The starting design is an 87-residue helical minibinder that lays its first helix across a PadR-like family transcriptional regulator from Actinomycetes.

Target sequence: MRGVLDPCVLALVERRESYGYELAQALDAAGLGPIQGGTLYPVLLRLQRTGLLTASWREGSAGPARKYYRLTATGAEKLRLTRADWREFTAGVAAVLGEGTTR

Starting binder: SSPAQDVKDELDLVLEYINFELEKAKNASPEFRRALRRLIKQVEKLIKEFAKLSAEVGEDGEELVRFYRRVIREVKKEFKEVLEAFQ

In silico complex, binder last:
């Protein structure tokens, strides 16, 4: 999971800006969870510190203020490269698994 | 990033994590939810105070940074104790 969490977070934020709990819910709905805050927030901080995400605090109308994350240009480029790498990797895995399942 | 920015980032991270637990606990006991909200208010106050004090001390903020690193450890411990008490 750790090896794929970074690109998944970047991809979710690319679709729309999001806050941590919303991201955790989206990951869980995709079958990649449940994700604990103790796992997710260090990832978000790292992506922010390395310039792949940017963030701003917003007031909640009925709840606490939330930190919303947005994808930067650098983050978008990283995600593009990661998608290309993922396509090559999964094609390789599929070829091997398909060979192993034909009888 | 600077030591002062590291402290600010850590306070923000702690606040986000407590908010996450409050969202997760929307159907939990009123007592648990109140304990989480109390921690949120405490951390929000620390963020505002650190920002003000950090701006006042400027480059000579080593003592302030050391103090707030200790405060952050204490808040994290209290947060962990709240989570464990309501397991």
């Amino acid at each position: 999971m750790r090896g794929v969490l970074d690109p998944c977070v970047l991809a979710l934020v690319e679709r729309r800006e999001s806050y941590g709990y919303e991201l955790a819910q989206a990951l869980d709905a995709a079958g990649l969870g449940p994700i604990q805050g103790g796992t997710l927030y260090p990832v978000l901080l790292r992506l922010q510190r390395t310039g792949l995400l940017t963030a701003s605090w917003r007031e909640g109308s009925a709840g606490p203020a939330r930190k919303y994350y947005r994808l930067t240009a650098t983050g978008a480029e990283k995600l593009r490269l990661t998608r290309a790498d993922w396509r090559e990797f999964t094609a390789g895995v599929a070829a091997v698994l398909g060979e192993g399942t034909t009888r | 990033s600077s030591p002062a920015q590291d402290v600010k980032d850590e306070l923000d991270l702690v606040l986000e994590y407590i908010n996450f637990e409050l969202e997760k606990a929307k159907n939990a006991s009123p007592e648990f939810r109140r304990a989480l909200r109390r921690l949120i208010k405490q951390v929000e106050k620390l963020i505002k105070e650190f920002a003000k004090l950090s701006a006042e001390v400027g480059e000579d903020g080593e003592e302030l940074v050391r103090f707030y690193r200790r405060v952050i450890r204490e808040v994290k411990k209290e947060f962990k104790e709240v989570l464990e008490a309501f397991q």

At one end of this helix, binder Asp6 and Asp9 form salt bridges with target Arg49. In the middle, binder Asp12, Leu13, Leu15 and Glu16 cover a patch made by target Tyr41, Leu45, Trp57 and Lys67. Further along, binder Phe20 sits among several target residues, including Tyr21 and Tyr41, and binder Glu23 pairs with target Arg66.

All structures here are predicted, and the binding outcomes are computed from them rather than measured. Each round alters the template, meaning the best design so far.

Q: Binder Asp12 touches target Trp57 and pairs with Lys67, while binder Lys24 hydrogen-bonds to target Gln36. What do you predict for complex formation with D12F and K24H?

A: Complex formation is predicted to be disfavoured, so the template stays. The variant has no reliable placement on the target. Losing the salt bridge may matter, but the two changes cannot be separated.

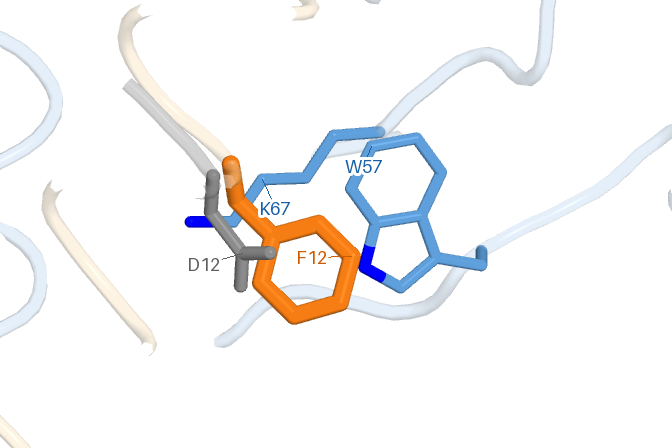
D12F beside target Trp57 and Lys67, with the old side chain gray, the new one orange and target residues blue. Each close-up shows one of several predicted models, with close polar atoms joined by dashes; the text counts only contacts that most of the models share.

Q: Binder Phe20 contacts target Tyr21, Ala24, Gln36, Gly37 and Tyr41, and binder Glu23 meets target Tyr21 and Arg66. Would you keep a variant with F20Y and E23R or drop it?

A: Drop it; predicted binding suffers, and its position on the target is uncertain. The added hydroxyl may fit poorly, or the new arginine may repel target Arg66.

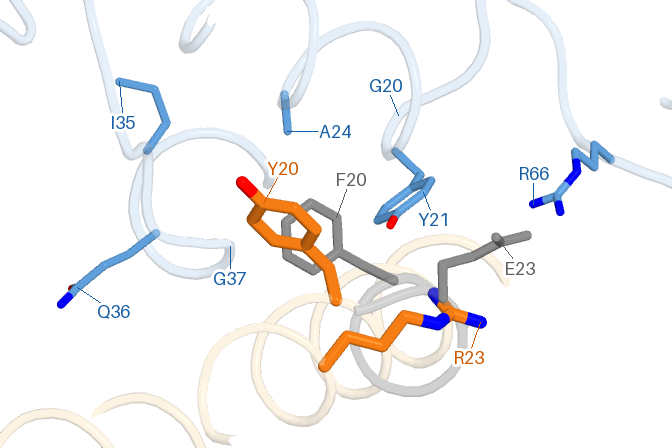
F20Y and E23R near target Tyr21, Ala24, Gln36 and Arg66.

Q: Binder Leu13 touches target Tyr41 and Leu45. Binder Tyr17 lies over target Gly37 and Gly38, hydrogen-bonding to the latter's backbone. If the binder carried L13M and Y17E, would binding get stronger?

A: Yes, it is predicted to get much stronger, and this becomes the template. Met13 contacts target Tyr41 and Pro42, and Glu17 also rests against that tyrosine. Elsewhere, binder Leu22 reaches target Pro64 and binder Lys24 reaches target Tyr21, while binder Phe20 leaves target Gln36. A flexible methionine and less bulk at position 17 may together let the helix settle better.

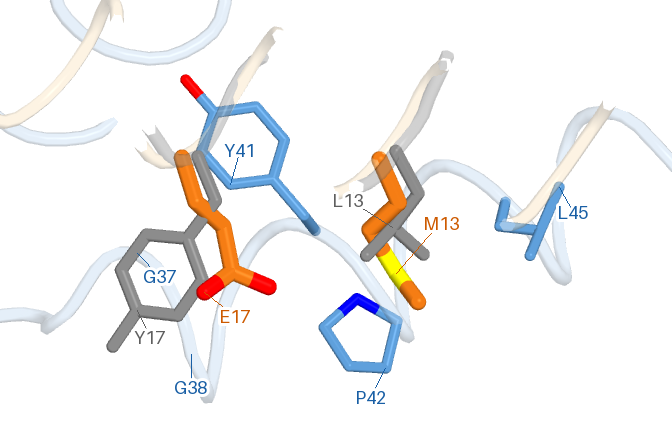
L13M and Y17E with target Gly37, Gly38, Tyr41, Pro42 and Leu45.

Q: Binder Leu15 touches target Trp57, while Val71, in the binder's third helix, makes no lasting target contact. Would you expect L15F with V71L to help engagement?

A: Yes, the pair is predicted to help, and both join the template. Phe15 spans target Trp57 and Pro64, while Leu71 stays off the interface. Binder Ile40 gains target Pro64 and binder Phe20 regains target Gln36, though binder Glu16 loses target Trp57. An aromatic ring plausibly suits the tryptophan and proline rings, but neither change is tested alone.

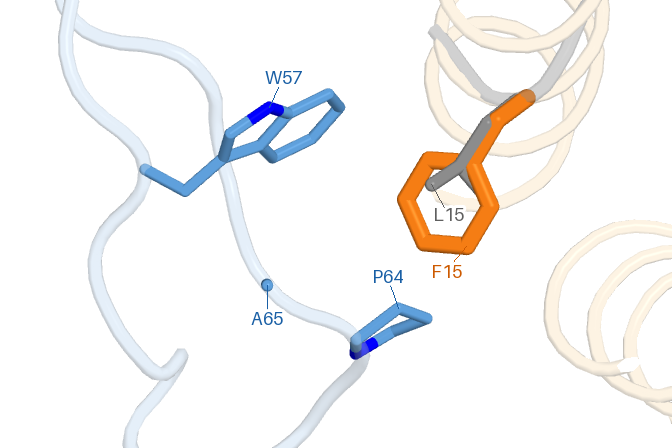
L15F beside target Trp57, Pro64 and Ala65.

Q: Glu74, in the binder's third helix, has no consistent contact with the target. How do you predict E74Q affects complex formation?

A: It is predicted to leave complex formation essentially unaffected, and the template stays. Gln74 is also away from the interface. Binder Phe20 loses a contact with target Gly20 at no evident cost.

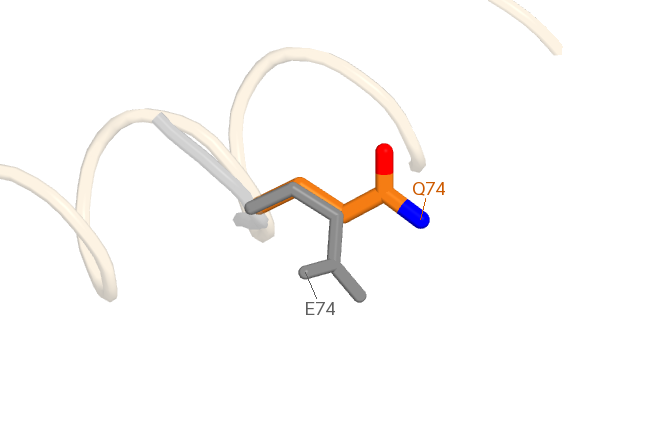
E74Q, with no target residue close enough to draw.

Q: Binder Glu78 is another third-helix residue outside the interface. Would you keep the E78A variant or drop it?

A: Drop it; modelled binding suffers. Ala78 makes no lasting target contact either, so the contacts do not explain this result.

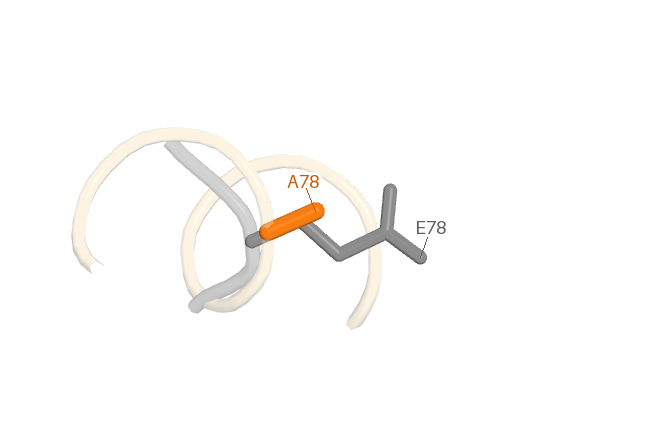
E78A, with no target residue within drawing range.

Q: Binder Met13 rests against target Tyr41 and Pro42. If the binder carried M13K, would binding get stronger?

A: No, it is predicted to weaken greatly, and Met13 stays. No dependable bound arrangement emerges. A likely reason is the cost of burying a charge against a largely nonpolar patch.

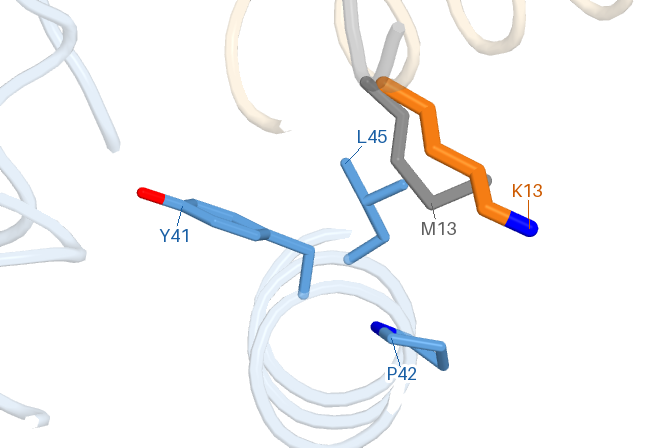
M13K beside target Tyr41, Pro42 and Leu45.

Q: Binder Asp12 lies against target Trp57 and forms a salt bridge with Lys67. Would you expect D12W to help the binder engage?

A: No, it is expected to hinder engagement severely, so Asp12 stays. Trp12 still touches target Trp57 but cannot form the salt bridge. Binder Glu16, Asn19 and Phe20 also lose their links to target Tyr69, Pro64 and Gln36, respectively, suggesting that the bulky ring shifts the helix.

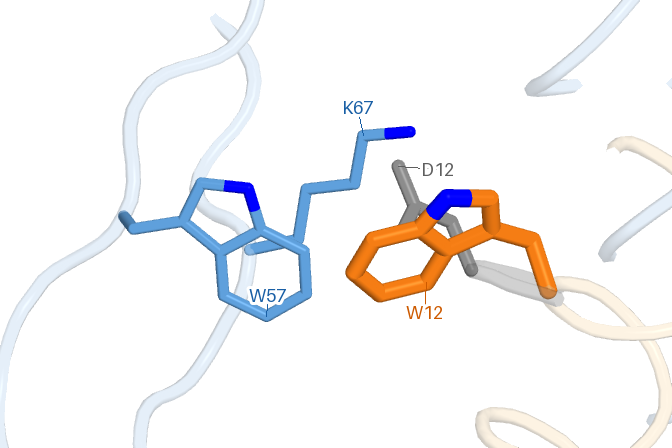
D12W beside target Trp57 and Lys67.

Q: Binder Glu16 contacts target Tyr41 and Lys67 and hydrogen-bonds to Tyr69. What do you predict for complex formation with E16Q?

A: Complex formation is predicted to be favoured, and E16Q enters the template. Gln16 retains those contacts and adds target Trp57. A neutral amide may be easier than a carboxylate to bury among aromatic rings, even with a lysine nearby.

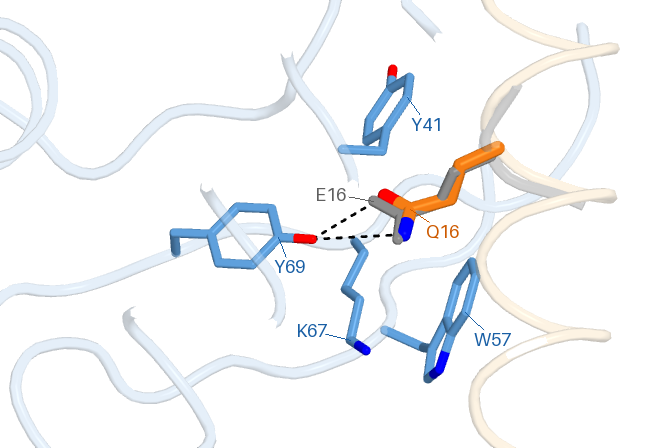
E16Q among target Tyr41, Trp57, Lys67 and Tyr69.

Q: Binder Glu17 now touches target Gly37 and Tyr41. Binder Phe20 touches both too, along with target Gly20, Tyr21 and Ala24. Would you keep or drop a variant with E17Y and F20L?

A: Drop it; predicted binding suffers badly, and the binder cannot be placed with any certainty. Tyrosine may crowd the target's glycines, or leucine may underfill the phenylalanine's site, or both.

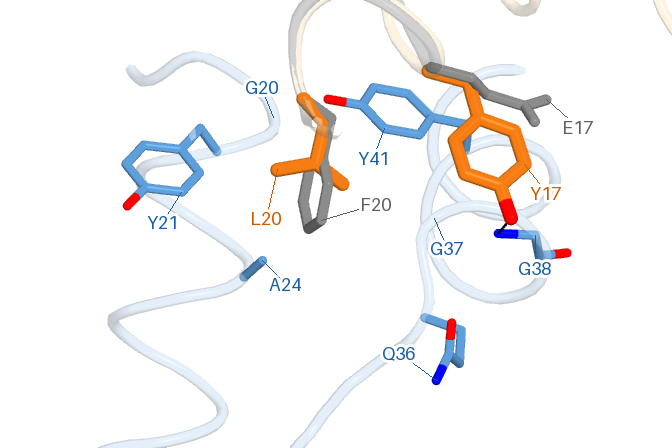
E17Y and F20L near target Tyr21, Ala24, Gly37, Gly38 and Tyr41.

Q: Binder Asn19 and Leu22 both touch target Pro64. If the binder carried N19Q and L22F, would binding get stronger?

A: No, it is predicted to weaken, so neither is kept. Gln19 holds on to target Pro64 and adds a hydrogen bond to the backbone of Ala65, but Phe22 makes no consistent contact. The lost packing may outweigh the new bond.

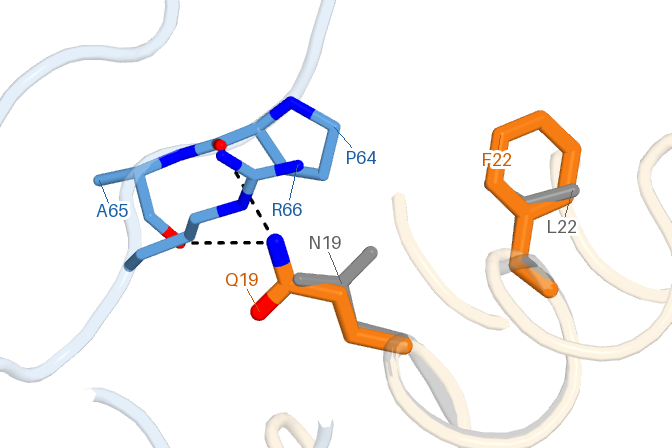
N19Q and L22F beside target Pro64, Ala65 and Arg66.

Q: Binder Glu23 leans on target Tyr21 and forms a salt bridge with Arg66. Would you expect E23M to help engagement?

A: No, it is predicted to hinder it, and Glu23 stays. Met23 touches target Tyr19, Tyr21 and Arg66, but this broader contact apparently fails to replace the charge pair.

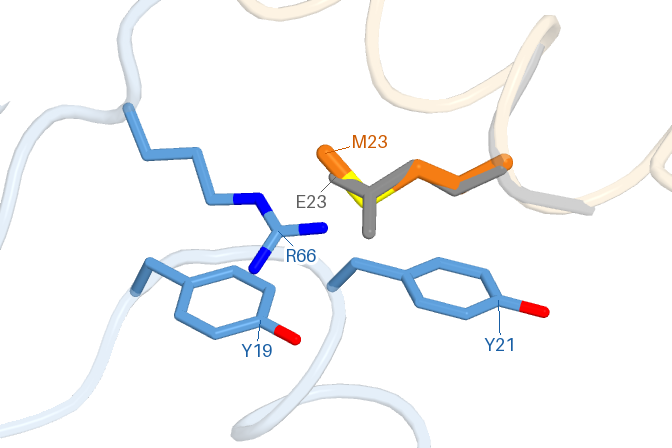
E23M with target Tyr19, Tyr21 and Arg66.

Q: Binder Asn19 sits against Pro64 in a target loop. How do you predict N19L affects complex formation?

A: Complex formation is predicted to be disfavoured, so Asn19 stays. Leu19 still touches the proline, but binder Gln16, Phe20 and Leu22 lose target Trp57, Gly20 and Pro64, respectively. The larger, nonpolar side chain may disturb how the helix lies.

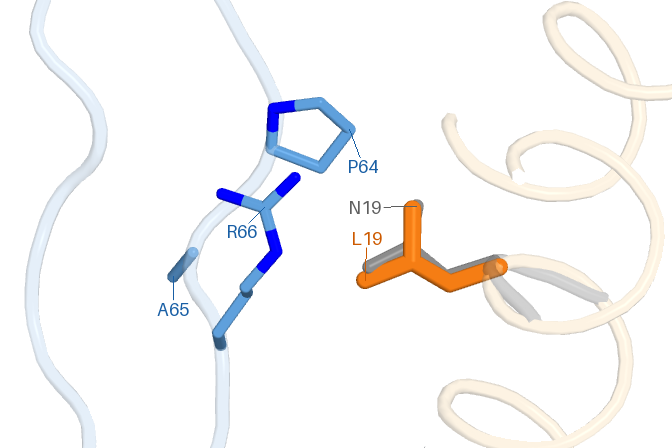
N19L beside target Pro64, Ala65 and Arg66.

Q: Ser1, in the loop that begins the binder, hydrogen-bonds to target Arg49. Would you keep the S1V variant or drop it?

A: Keep it; computed binding improves, making this the template. Val1 trades the hydrogen bond for close contact with target Arg49. That arginine already has acidic partners on the binder, so nonpolar cover may be worth more than another polar bond.

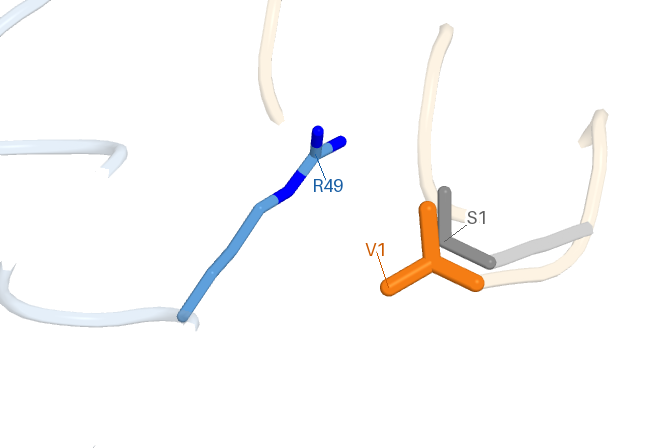
S1V beside target Arg49.

Q: Binder Gln16 contacts target Tyr41, Trp57 and Lys67 and hydrogen-bonds to Tyr69. If the binder carried Q16E, would binding get stronger?

A: No, it is predicted to weaken, and Gln16 stays. Glu16 loses target Trp57 while keeping the other contacts, again suggesting that this site prefers a neutral side chain.

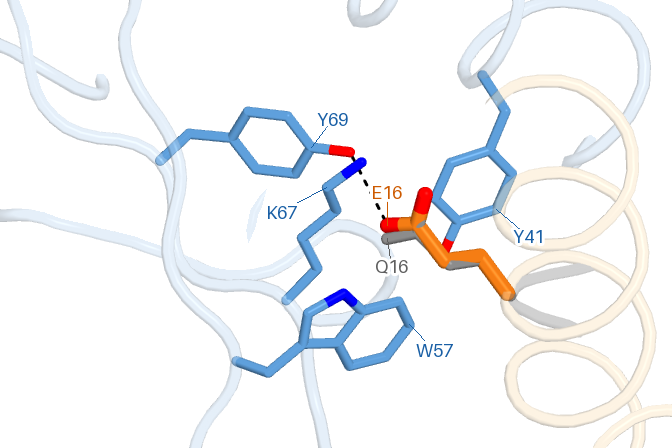
Q16E among target Tyr41, Trp57, Lys67 and Tyr69.

Q: Binder Glu74 remains outside the interface in the present template. Would you expect E74Q to help engagement here?

A: No, modelled engagement seems unaffected, and the template stays. Gln74 finds no lasting partner on the target, and binder Leu22 slips off target Pro64 without an apparent penalty.

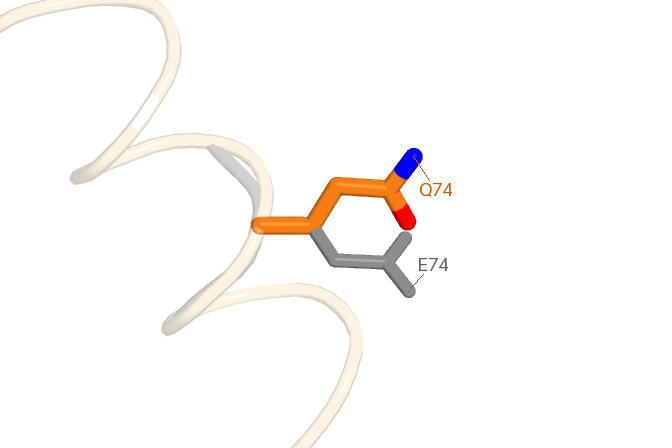
E74Q, with no target residue near enough to show.

Q: Binder Phe15 spans target Trp57 and Pro64, while binder Gln16 meets target Tyr41, Trp57, Lys67 and Tyr69. What do you predict for complex formation with F15L and Q16E?

A: Complex formation is predicted to be disfavoured, so neither is kept. Leu15 touches only target Trp57, and binder Ile40 also loses target Pro64. Glu16 retains all the glutamine's partners, so any cost there probably comes from its charge. Since Q16E alone is unfavourable, the share due to F15L is unclear.

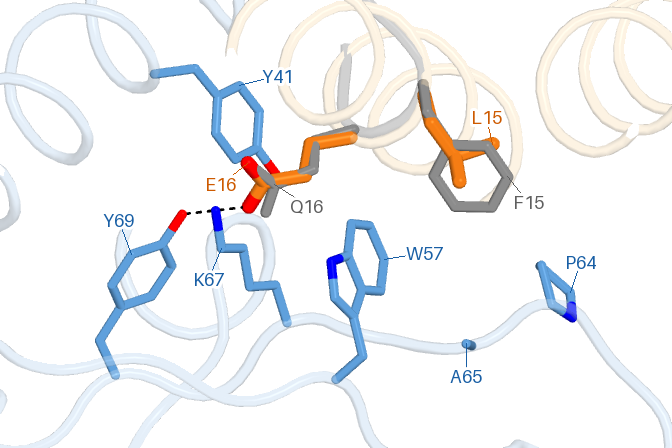
F15L and Q16E with target Tyr41, Trp57, Pro64, Lys67 and Tyr69.

Q: Binder Met13 now contacts target Tyr41, Pro42 and Leu45. Would you keep or drop M13K in this template?

A: Drop it; predicted binding suffers greatly. Lys13 reaches target Tyr41 and Pro42 but not Leu45. Lysine is long and flexible like methionine, which points to its charge as the likely problem.

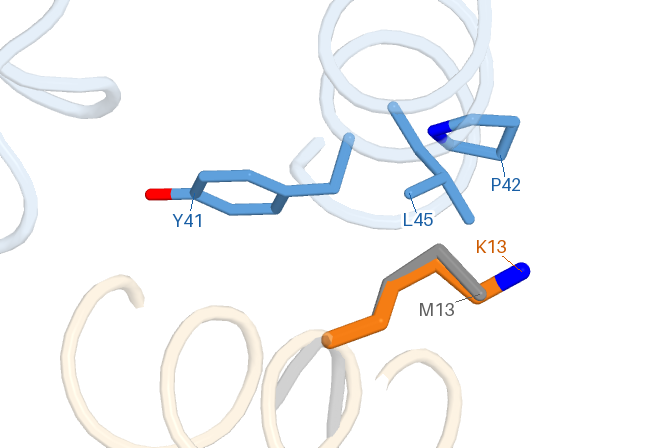
M13K with target Tyr41, Pro42 and Leu45.

Q: Binder Gln16 sits among target Tyr41, Trp57, Lys67 and Tyr69, while binder Glu74 lies off the interface. If the binder carried Q16E and E74Q, would binding get stronger?

A: No, it is predicted to weaken, and the template stays. Glu16 loses target Trp57, and Gln74 remains uninvolved. Binder Asp9 gains packing against target Arg49, and binder Asn19 gains a hydrogen bond to the backbone of target Ala65. Q16E is the likely cause of the decline, since alone it is unfavourable and E74Q alone is neutral.

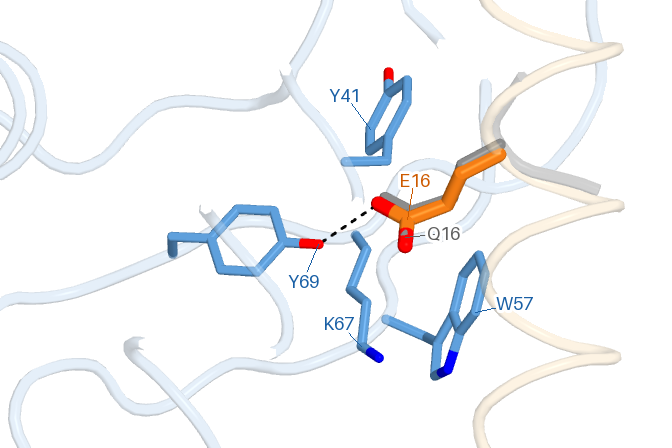
Q16E beside target Tyr41, Trp57, Lys67 and Tyr69.

The best design carries S1V, L13M, L15F, E16Q, Y17E and V71L. It is predicted to bind far better than the starting design, and its interface is modelled with confidence.

Final binder: VSPAQDVKDELDMVFQEINFELEKAKNASPEFRRALRRLIKQVEKLIKEFAKLSAEVGEDGEELVRFYRRLIREVKKEFKEVLEAFQ

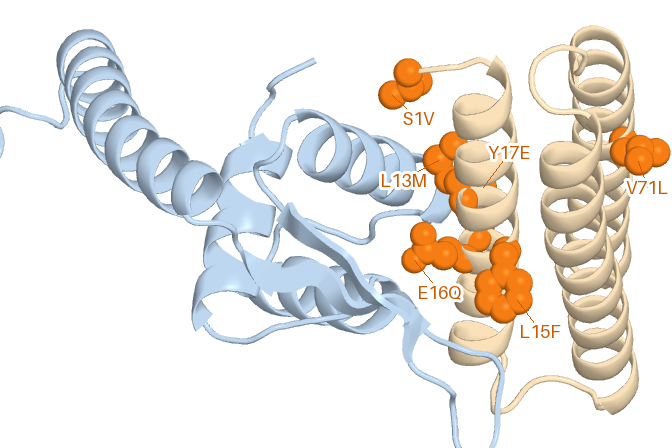
The whole final complex, with the target pale blue, the binder pale orange and side chains that differ from the start as orange spheres.

The predictions favour a first helix with an uncharged centre against the target's rings. That means methionine at binder position 13 for target Tyr41, Pro42 and Leu45, glutamine at 16 to hydrogen-bond with target Tyr69, and phenylalanine at 20 beside target Tyr21 and Tyr41. Binder Phe15, spanning target Trp57 and Pro64, and binder Glu17 also belong to the favoured set, though the evidence at positions 15, 17 and 20 comes only from paired changes.

Around this centre, the favoured designs meet positive charges with acids: binder Asp6 and Asp9 for target Arg49, binder Asp12 for target Lys67, and binder Glu23 for target Arg66. Binder Val1 adds nonpolar contact with target Arg49, while binder Asn19, Leu22 and Ile40 gather around target Pro64.

The predictions argue against lysine at binder position 13, glutamate at 16, larger residues at 19, and trading the acids at 12 or 23 for hydrophobic bulk. They also favour keeping binder Glu78 over alanine, even though it lies outside the interface.